Mutating a nanobody against LexA repressor 1

The target is LexA repressor 1: MKLNEKIRNLRENLKLSQEELAVKVGYKDRTSIAKIEAGKIDPPRSKLIKIANALQVTPVELLGYSSEDNTKNYSRVLMRAQDELSPDDFEQIENMAKYFLDKKSKESK

The starting nanobody, numbered sequentially along its chain like the target: EVQLVESGGGLVQPGGSLRLSCAASGYPFSLLIMGWYRQAPGKGREFVAAIDPGDITAYADSVKGRFTISRDNSKNTVYLQMNSLRAEDTAVYYCAALKTGLKISLYWGQGTQVTVSS

Folding the sequences together gives this model.
Amino acid sequence: MKLNEKIRNLRENLKLSQEELAVKVGYKDRTSIAKIEAGKIDPPRSKLIKIANALQVTPVELLGYSSEDNTKNYSRVLMRAQDELSPDDFEQIENMAKYFLDKKSKESK
Amino acid sequence: EVQLVESGGGLVQPGGSLRLSCAASGYPFSLLIMGWYRQAPGKGREFVAAIDPGDITAYADSVKGRFTISRDNSKNTVYLQMNSLRAEDTAVYYCAALKTGLKISLYWGQGTQVTVSS
């Protein structure tokens, strides 16, 4: 999914108008958001960070993942999940993350 | 907020195949970590397989080589192709979606029964 499509989909999922998103990220009106979502302009890096935060995602999630980023992401997810999820749900995420991390270790052999 | 609907469970003979589907809504599908878990009677919930936004897959050792997880972002659907089924694969299979970002949330489907018996 292209960046402009992700921004539109995330905004619509949160039930935010283009005007509401524009205000959250510091644009004067919805015009820049409309152009971004249509793929007509790219947001500058400073606005991209604000867009990600307003859409309740990390900049990495908005831009995409890599295999190296996945290893670091799973470690961060485990640390956060321990505090944010029920003990039963955390156990399930711990088990899942273990297999992602073990796959990379096994491939190194 | 994320809603998951499983389908494709049923009764199958040992050695047979079955394909499970899970449709997701309520969040951009390509940003979810999708997974399958299972729970046999009298046992705890067991991880089966998962696929992340980068299409990296992971499998429990008990299903490697027999099960394949995949997804179709255009249909907001994750699949589990189960081949060479055995009696010990009998369980309720649950679709799971992990939403990360600023708040971590884990969502579960209602489950679909898979029964492997002669």
């Amino acid at each position: 999914m292209k960046l402009n499509e992700k921004i539109r989909n995330l905004r619509e999922n949160l039930k935010l108008s283009q005007e509401e998103l524009a205000v959250k990220v510091g644009y004067k009106d919805r015009t820049s958001i409309a152009k971004i979502e249509a793929g007509k302009i790219d947001p500058p890096r400073s606005k991209l960070i604000k867009i990600a935060n307003a859409l309740q995602v990390t900049p990495v999630e908005l831009l995409g993942y890599s295999s190296e980023d996945n290893t670091k992401n799973y470690s961060r997810v485990l640390m956060r999940a321990q505090d944010e999820l029920s003990p039963d749900d955390f156990e399930q995420i711990e088990n899942m993350a273990k297999y992602f991390l073990d796959k990379k270790s096994k491939e190194s052999k | 907020e994320v809603q998951l609907v499983e389908s494709g469970g049923g009764l199958v003979q040992p050695g047979g195949s079955l394909r499970l589907s899970c449709a997701a809504s309520g969040y951009p599908f390509s940003l979810l970590i999708m997974g399958w878990y299972r729970q046999a009677p009298g046992k705890g919930r067991e991880f089966v397989a998962a696929i992340d936004p980068g299409d990296i897959t992971a499998y429990a050792d008990s299903v490697k080589g027999r099960f394949t997880i995949s997804r179709d972002n255009s249909k907001n659907t994750v699949y589990l192709q189960m081949n060479s089924l055995r009696a010990e694969d009998t369980a309720v299979y649950y679709c799971a979606a992990l939403k990360t970002g600023l708040k971590i949330s884990l969502y579960w489907g209602q489950g679909t029964q898979v029964t492997v018996s002669s």

All structures here, and all gains, losses and ties in binding, are computed rather than measured.

1. Q: What happens when we mutate the binder's tyrosine 59 to alanine, in CDR2? A: Computed binding stays about level. The ring only grazes the target's Tyr99, and alanine does the same, so little of the interface is lost with it. The starting design remains the parent sequence, the one on which each new mutant is built and against which it is judged.

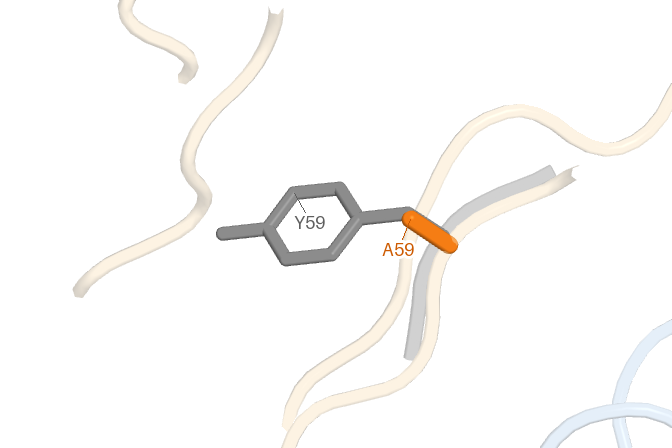
Tyrosine 59 to alanine, with no target residue near enough to draw; close-ups show the old side chain gray, the new one orange and target residues blue. The close-ups each come from a single predicted structure, whose polar contacts are dashed; the text goes by what most predictions agree on, which may be fewer bonds.

2. Q: How does the binder respond to isoleucine 56 to lysine, also in CDR2? A: Predicted affinity hardly moves. Ile56 rests against the target's Phe100, whereas lysine lies along the target's Ser67 and Asn70 and hydrogen bonds to the Ser67 backbone. A hydrophobic contact seems to be traded evenly for polar ones, and the mutation is not kept.

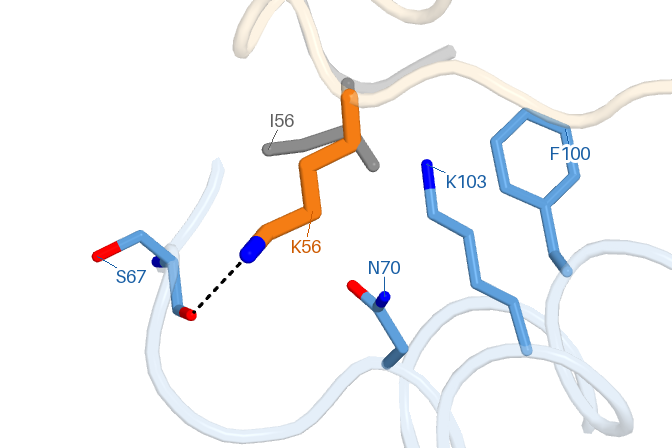
Isoleucine 56 to lysine, with target Ser67, Asn70, Phe100 and Lys103.

3. Q: Now take serine 105 to arginine, in CDR3. What do you expect? A: There is no real change in computed binding. Serine just brushes the target's Leu85. Arginine comes near the target's Glu84 too, but forms no salt bridge, so having an opposite charge nearby is evidently not enough. The parent sequence stays.

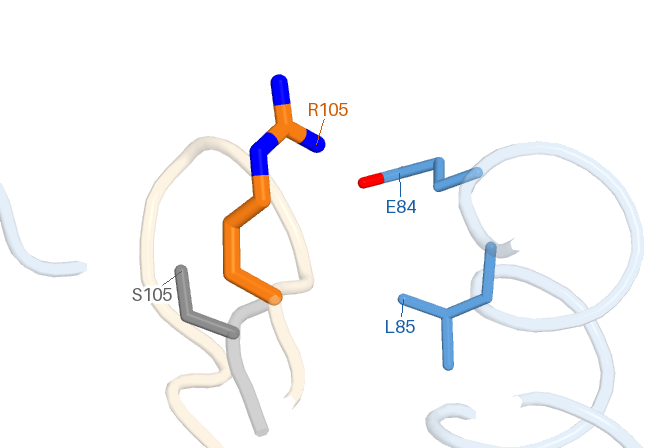
Serine 105 to arginine, with target Glu84 and Leu85.

4. Q: What does leucine 102 to proline do in the same loop? A: It leaves predicted affinity much as it was. Leucine touches the target's Asn53 and Gln56, while proline touches Gln56 and Val57. Both keep a backbone hydrogen bond to the target's Arg80, which may matter more than the side chain does. Proline is not adopted.

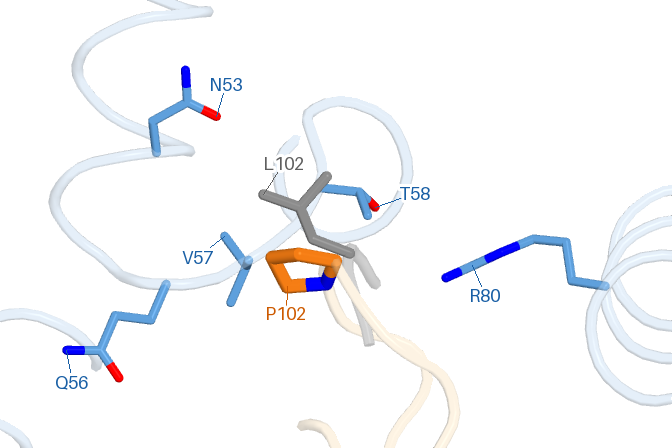
Leucine 102 to proline, with target Asn53, Gln56, Val57, Thr58 and Arg80.

5. Q: And leucine 102 to phenylalanine? A: Computed binding is essentially unchanged. The ring spreads over the target's Gln56, Val57 and Thr58, and the backbone bond to Arg80 survives again. Three quite different nonpolar shapes fare alike, which suggests a permissive site. Leucine stays in the parent sequence.

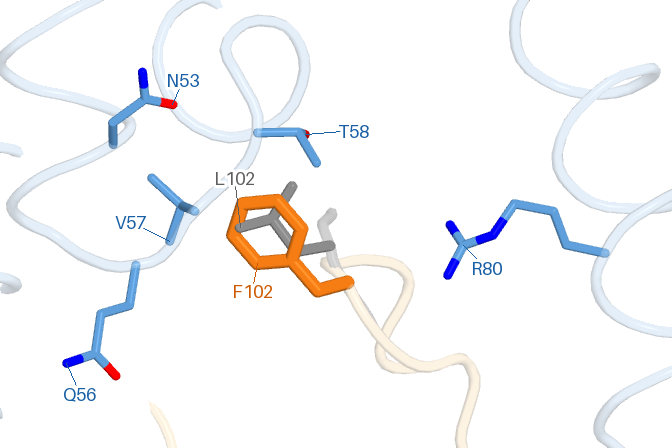
Leucine 102 to phenylalanine, with target Asn53, Gln56, Val57, Thr58 and Arg80.

6. Q: Where does threonine 100 to glutamate, in CDR3, take us? A: Predicted affinity increases. Threonine hydrogen bonds to the target's Glu61 and leans on its Val77. Glutamate instead forms salt bridges with the target's Arg76 and Arg80 and a hydrogen bond with its Tyr65. A carboxylate suits those positive charges, which probably explains the gain, though the binder's Tyr27 also picks up a hydrogen bond to the target's Glu61 as CDR1 contacts rearrange. This mutant becomes the parent sequence.

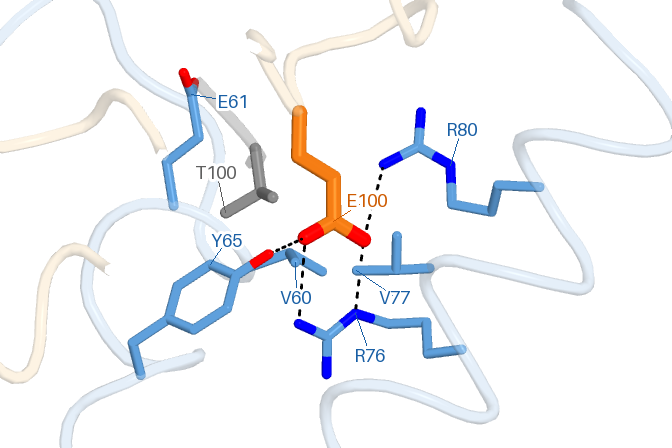
Threonine 100 to glutamate, with target Glu61, Tyr65, Arg76, Val77 and Arg80.

7. Q: Back in CDR2, what comes of threonine 57 to phenylalanine? A: Computed binding holds steady. Either side chain makes only glancing contact with the target's Phe100. Aromatic rings can stack well, but these two do not appear to meet closely enough, and the mutation is set aside.

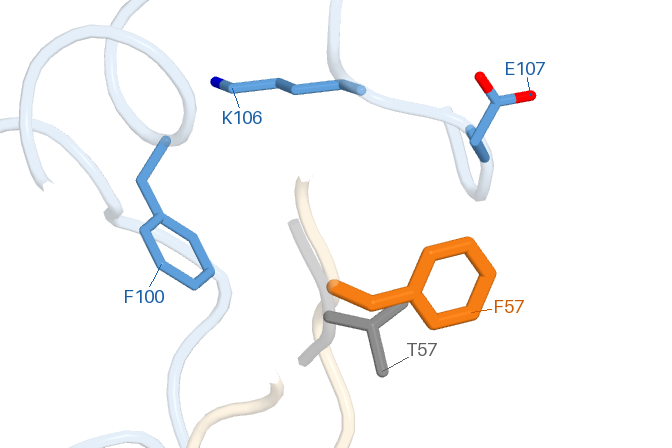
Threonine 57 to phenylalanine, with target Phe100, Lys106 and Glu107.

8. Q: What if we combine tyrosine 27 to histidine in CDR1, isoleucine 56 to serine in CDR2, and leucine 102 to isoleucine and isoleucine 104 to valine in CDR3? A: Computed binding goes up. His27 preserves the hydrogen bond to the target's Glu61, while Ser56 largely withdraws from the target's Phe100. Ile102 and Val104 give up contact with the target's Thr58 and Ala81, respectively, but keep their backbone bonds to Arg80 and Glu84. Meanwhile the binder's Glu100 gains a backbone bond to Thr58 and loses its salt bridge with Arg80. These mixed changes offer no clear explanation, and no single mutation can take the credit. All four enter the parent sequence.

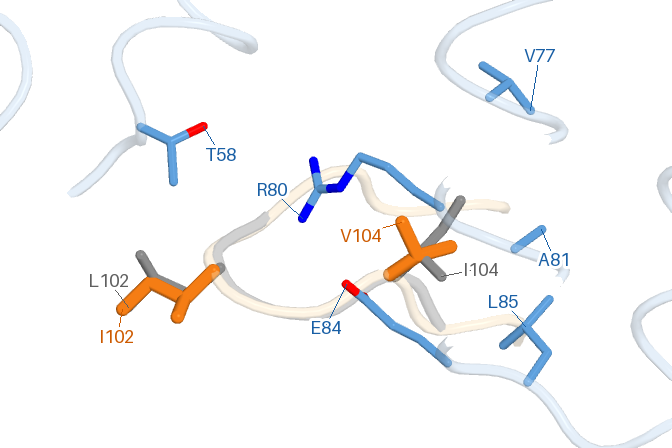
Leucine 102 to isoleucine and isoleucine 104 to valine, with target Thr58, Arg80, Ala81, Glu84 and Leu85.

9. Q: How does glycine 54 to aspartate, in CDR2, fare? A: Predicted affinity is about the same. Aspartate settles against the target's Tyr65, which glycine hardly reaches. The binder's Glu100 loses its packing against that ring but regains the salt bridge to the target's Arg80. The exchanges seem to balance, and glycine is retained.

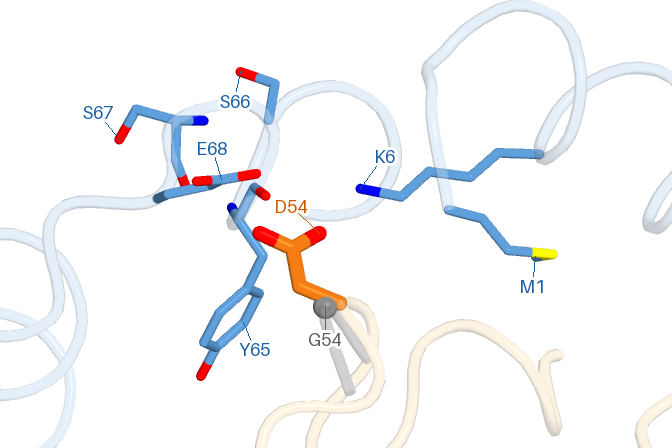
Glycine 54 to aspartate, with target Met1, Lys6, Tyr65, Ser66, Ser67 and Glu68.

10. Q: What is the effect of aspartate 52 to tryptophan, in the same loop? A: Computed binding goes down sharply. Asp52 lies against the target's Tyr65 and hydrogen bonds to its Tyr74. Tryptophan touches both, along with Asn73, Val77 and Phe100, but lacks that hydrogen bond, and the binder's Ile33 loses contact with both tyrosines. The large ring probably displaces a well-fitted neighbor, so touching more of the target need not help. The parent sequence keeps Asp52.

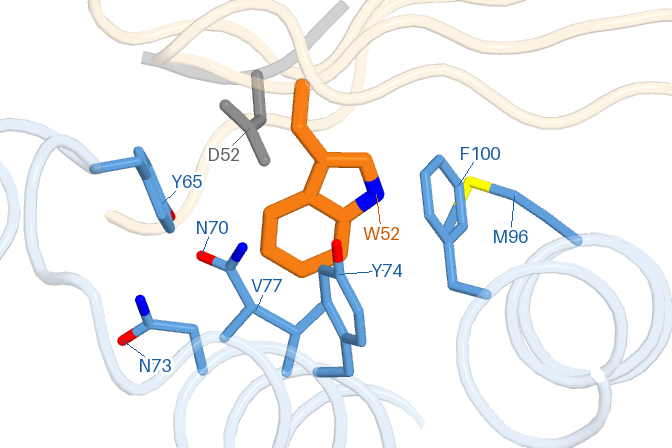
Aspartate 52 to tryptophan, with target Tyr65, Asn73, Tyr74, Val77 and Phe100.

11. Q: Consider alanine 58 to glycine, in CDR2. What follows? A: Little happens to predicted affinity. The alanine methyl sits against the target's Tyr99 and Phe100, and glycine scarcely reaches either. That small contact appears dispensable, though removing it gains nothing, so Ala58 stays.

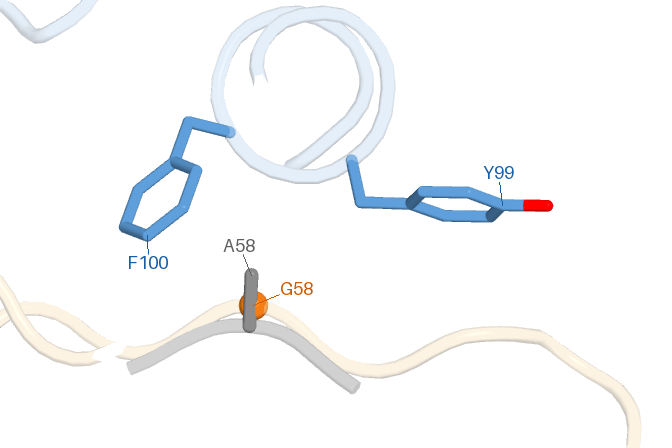
Alanine 58 to glycine, with target Tyr99 and Phe100.

12. Q: What about alanine 50 to tyrosine, at the start of CDR2? A: Predicted affinity decreases steeply. Alanine fits against the target's Met96 and Phe100, and tyrosine keeps both while adding Tyr74. However, the binder's Ile33 loses the target's Met96, its Ala58 loses Phe100, and its Glu100 loses the backbone bond to Thr58. The likely reason is that the ring wedges into a space suited to a methyl group. This mutant is discarded.

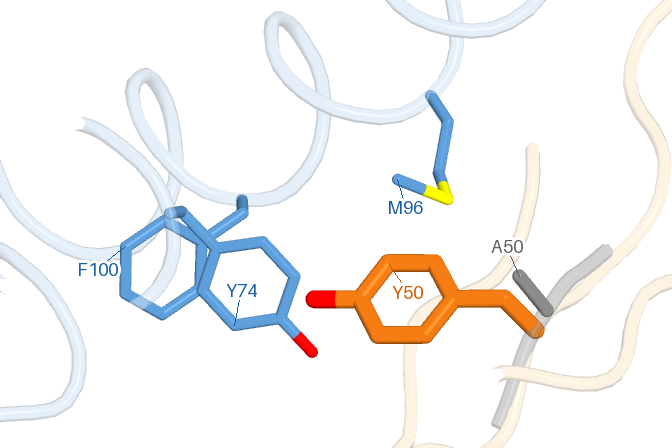
Alanine 50 to tyrosine, with target Tyr74, Met96 and Phe100.

13. Q: In CDR3, what do we get from valine 104 to leucine? A: Computed binding shows no clear shift. Leucine keeps valine's contacts with the target's Arg80, Glu84 and Leu85, including the backbone bond to Glu84, and also reaches Ala81. The binder's Leu106 loses touch with Leu85, perhaps offsetting that addition. Valine remains in the parent sequence.

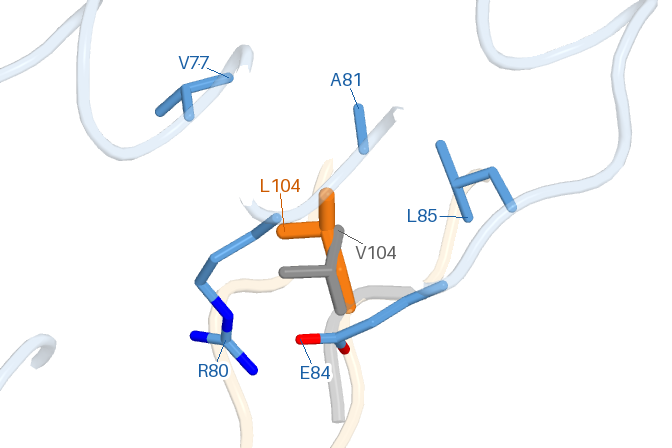
Valine 104 to leucine, with target Arg80, Ala81, Glu84 and Leu85.

14. Q: How does proline 53 to leucine, in CDR2, turn out? A: Computed binding goes down. Proline lies against the target's Tyr65, and leucine extends that contact to Gly64. Yet the binder's Ile33 comes away from the target's Tyr74 and Met96. Proline's rigid ring may hold the loop in a shape that lets nearby residues seat properly. We keep Pro53.

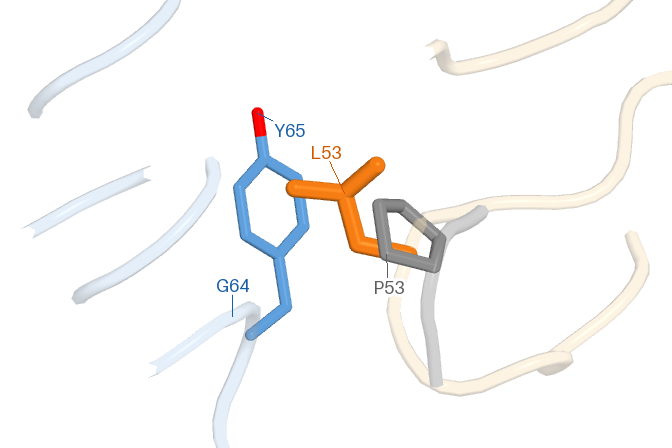
Proline 53 to leucine, with target Gly64 and Tyr65.

15. Q: Suppose we mutate valine 104 to isoleucine, restoring the starting residue. What then? A: Predicted affinity is effectively unchanged. Isoleucine recovers the contact with the target's Ala81 and preserves the others. Valine, leucine and isoleucine thus seem interchangeable here, and valine is unlikely to account for the gain in mutant 8 by itself. The parent sequence stays as it is.

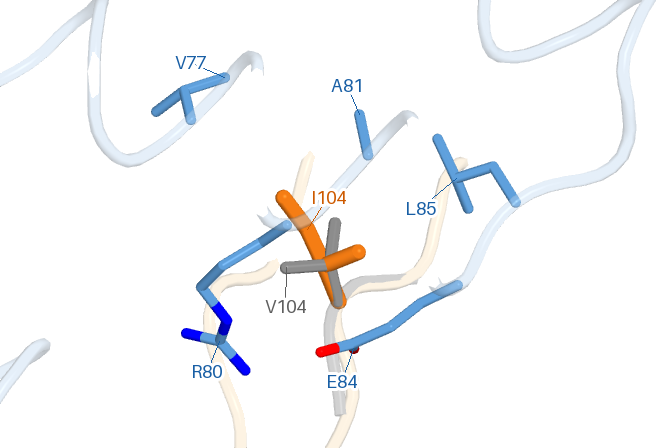
Valine 104 to isoleucine, with target Arg80, Ala81, Glu84 and Leu85.

16. Q: Turning to CDR1, what does isoleucine 33 to aspartate bring? A: There is a large decrease in predicted affinity. Ile33 nestles among the target's Tyr65, Tyr74 and Met96. Aspartate forms a salt bridge with the target's Lys72 and a hydrogen bond with Tyr74, but abandons that hydrophobic packing, and the binder's Asp52 and Glu100 stop packing against Tyr65. The new polar bonds apparently cannot pay for putting a charge in a nonpolar cluster. Isoleucine stays.

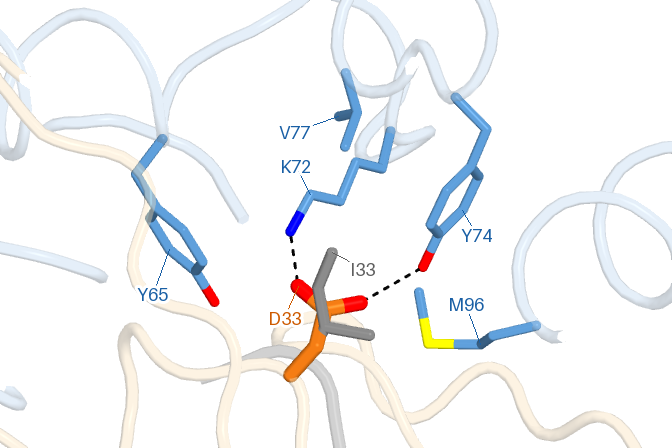
Isoleucine 33 to aspartate, with target Tyr65, Lys72, Tyr74, Val77 and Met96.

17. Q: And proline 28 to alanine, also in CDR1? A: Computed binding goes up by a wide margin. Proline presses against the target's Leu10, whereas alanine only skims Leu10 and Val57. The notable change is next door: the binder's His27 leaves the target's Glu61, meets Leu14, hydrogen bonds through its own backbone to Asn13 and bonds to the backbone of Leu55. Removing proline's constraint plausibly frees the loop to settle into this position. This mutant becomes the parent sequence.

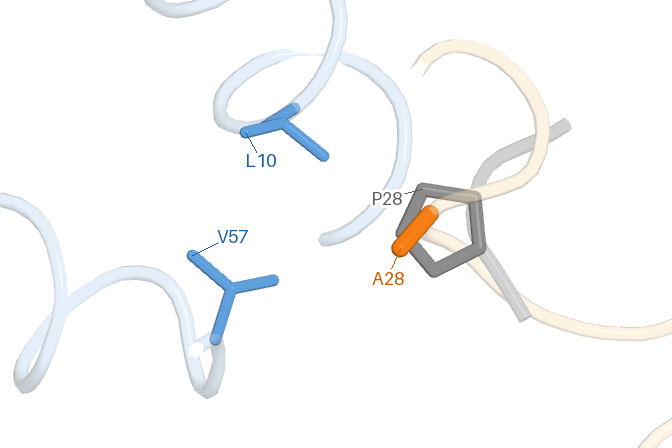
Proline 28 to alanine, with target Leu10 and Val57.

18. Q: What results from glutamate 100 to tryptophan, in CDR3? A: Predicted affinity decreases greatly. Glutamate has a salt bridge with the target's Arg76, a hydrogen bond with Tyr65, a backbone bond with Thr58 and a contact with Val60. Tryptophan loses them all and simply lies against Arg76 and Val77. Since glutamate also outperforms threonine, the site appears to favor a negative charge, and Glu100 is kept.

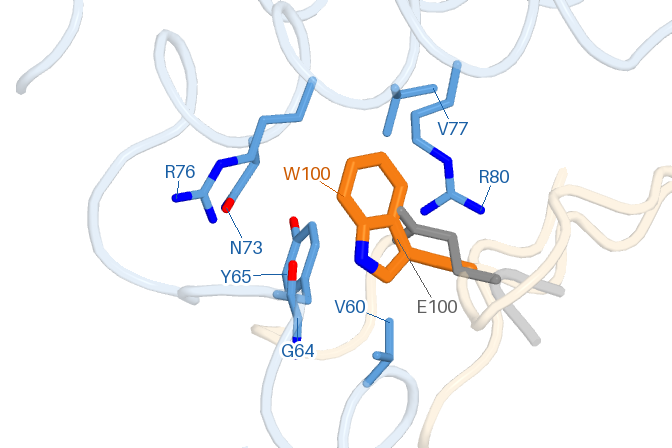
Glutamate 100 to tryptophan, with target Val60, Tyr65, Arg76, Val77 and Arg80.

19. Q: What do you expect from isoleucine 51 to tyrosine, in CDR2? A: Computed binding stays roughly where it is. Neither residue does more than graze the target's Phe100. Unlike its neighbors at binder positions 50 and 52, this side chain probably points away from the interface, so extra bulk matters little. The mutation is not carried forward.

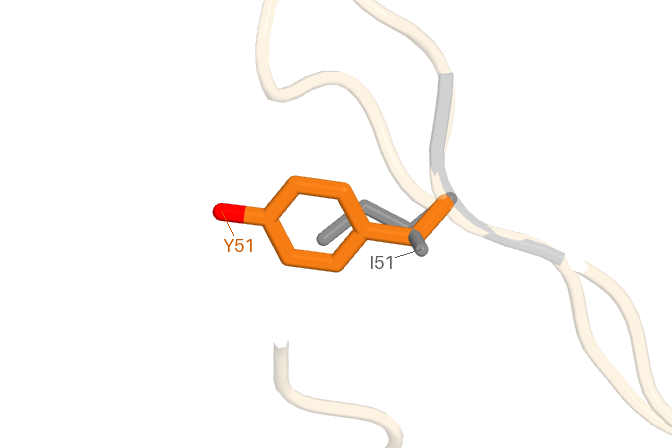
Isoleucine 51 to tyrosine, with no target residue near enough to draw.

The best design is mutant 17, with a confidently modelled interface and a predicted affinity far above that of the start. It carries tyrosine 27 to histidine, proline 28 to alanine, isoleucine 56 to serine, threonine 100 to glutamate, leucine 102 to isoleucine and isoleucine 104 to valine.

Its sequence is: EVQLVESGGGLVQPGGSLRLSCAASGHAFSLLIMGWYRQAPGKGREFVAAIDPGDSTAYADSVKGRFTISRDNSKNTVYLQMNSLRAEDTAVYYCAALKEGIKVSLYWGQGTQVTVSS

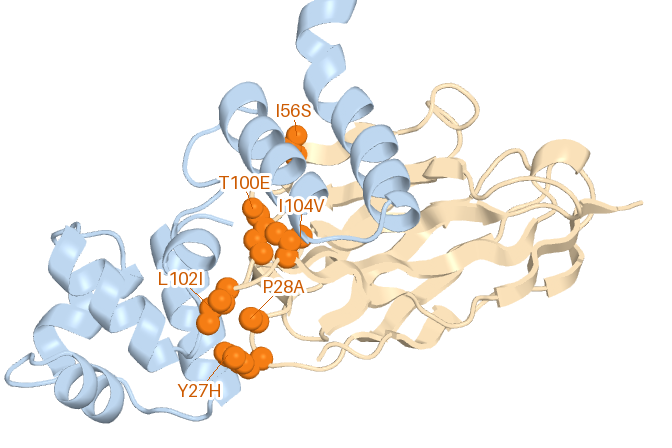
The final complex, with the target pale blue, the binder pale orange and side chains that differ from the start as orange spheres.

What, then, does this target want from a binder? The predictions favor a close fit to the patch formed by its Tyr65, Tyr74, Met96 and Phe100. On the binder, that means a hydrophobic Ile33, a small Ala50, an Asp52 able to hydrogen bond to the target's Tyr74, and a rigid Pro53. They also favor glutamate at binder position 100, facing the target's Arg76 and Tyr65, and alanine over proline at position 28, where it seems to let the binder's His27 reach the target's Asn13, Leu14 and Leu55.

Binder positions 102 and 104 hold the target's Arg80 and Glu84 through backbone bonds and accept several nonpolar side chains. The binder's Tyr37, Phe47, Leu98, Leu106 and Trp108 cover the target's surface from Asp89 to Tyr99, although no mutant tests them. The predictions argue against large aromatic rings at binder positions 50, 52 and 100, a negative charge at 33, and added contacts that come at the expense of a neighbor's fit.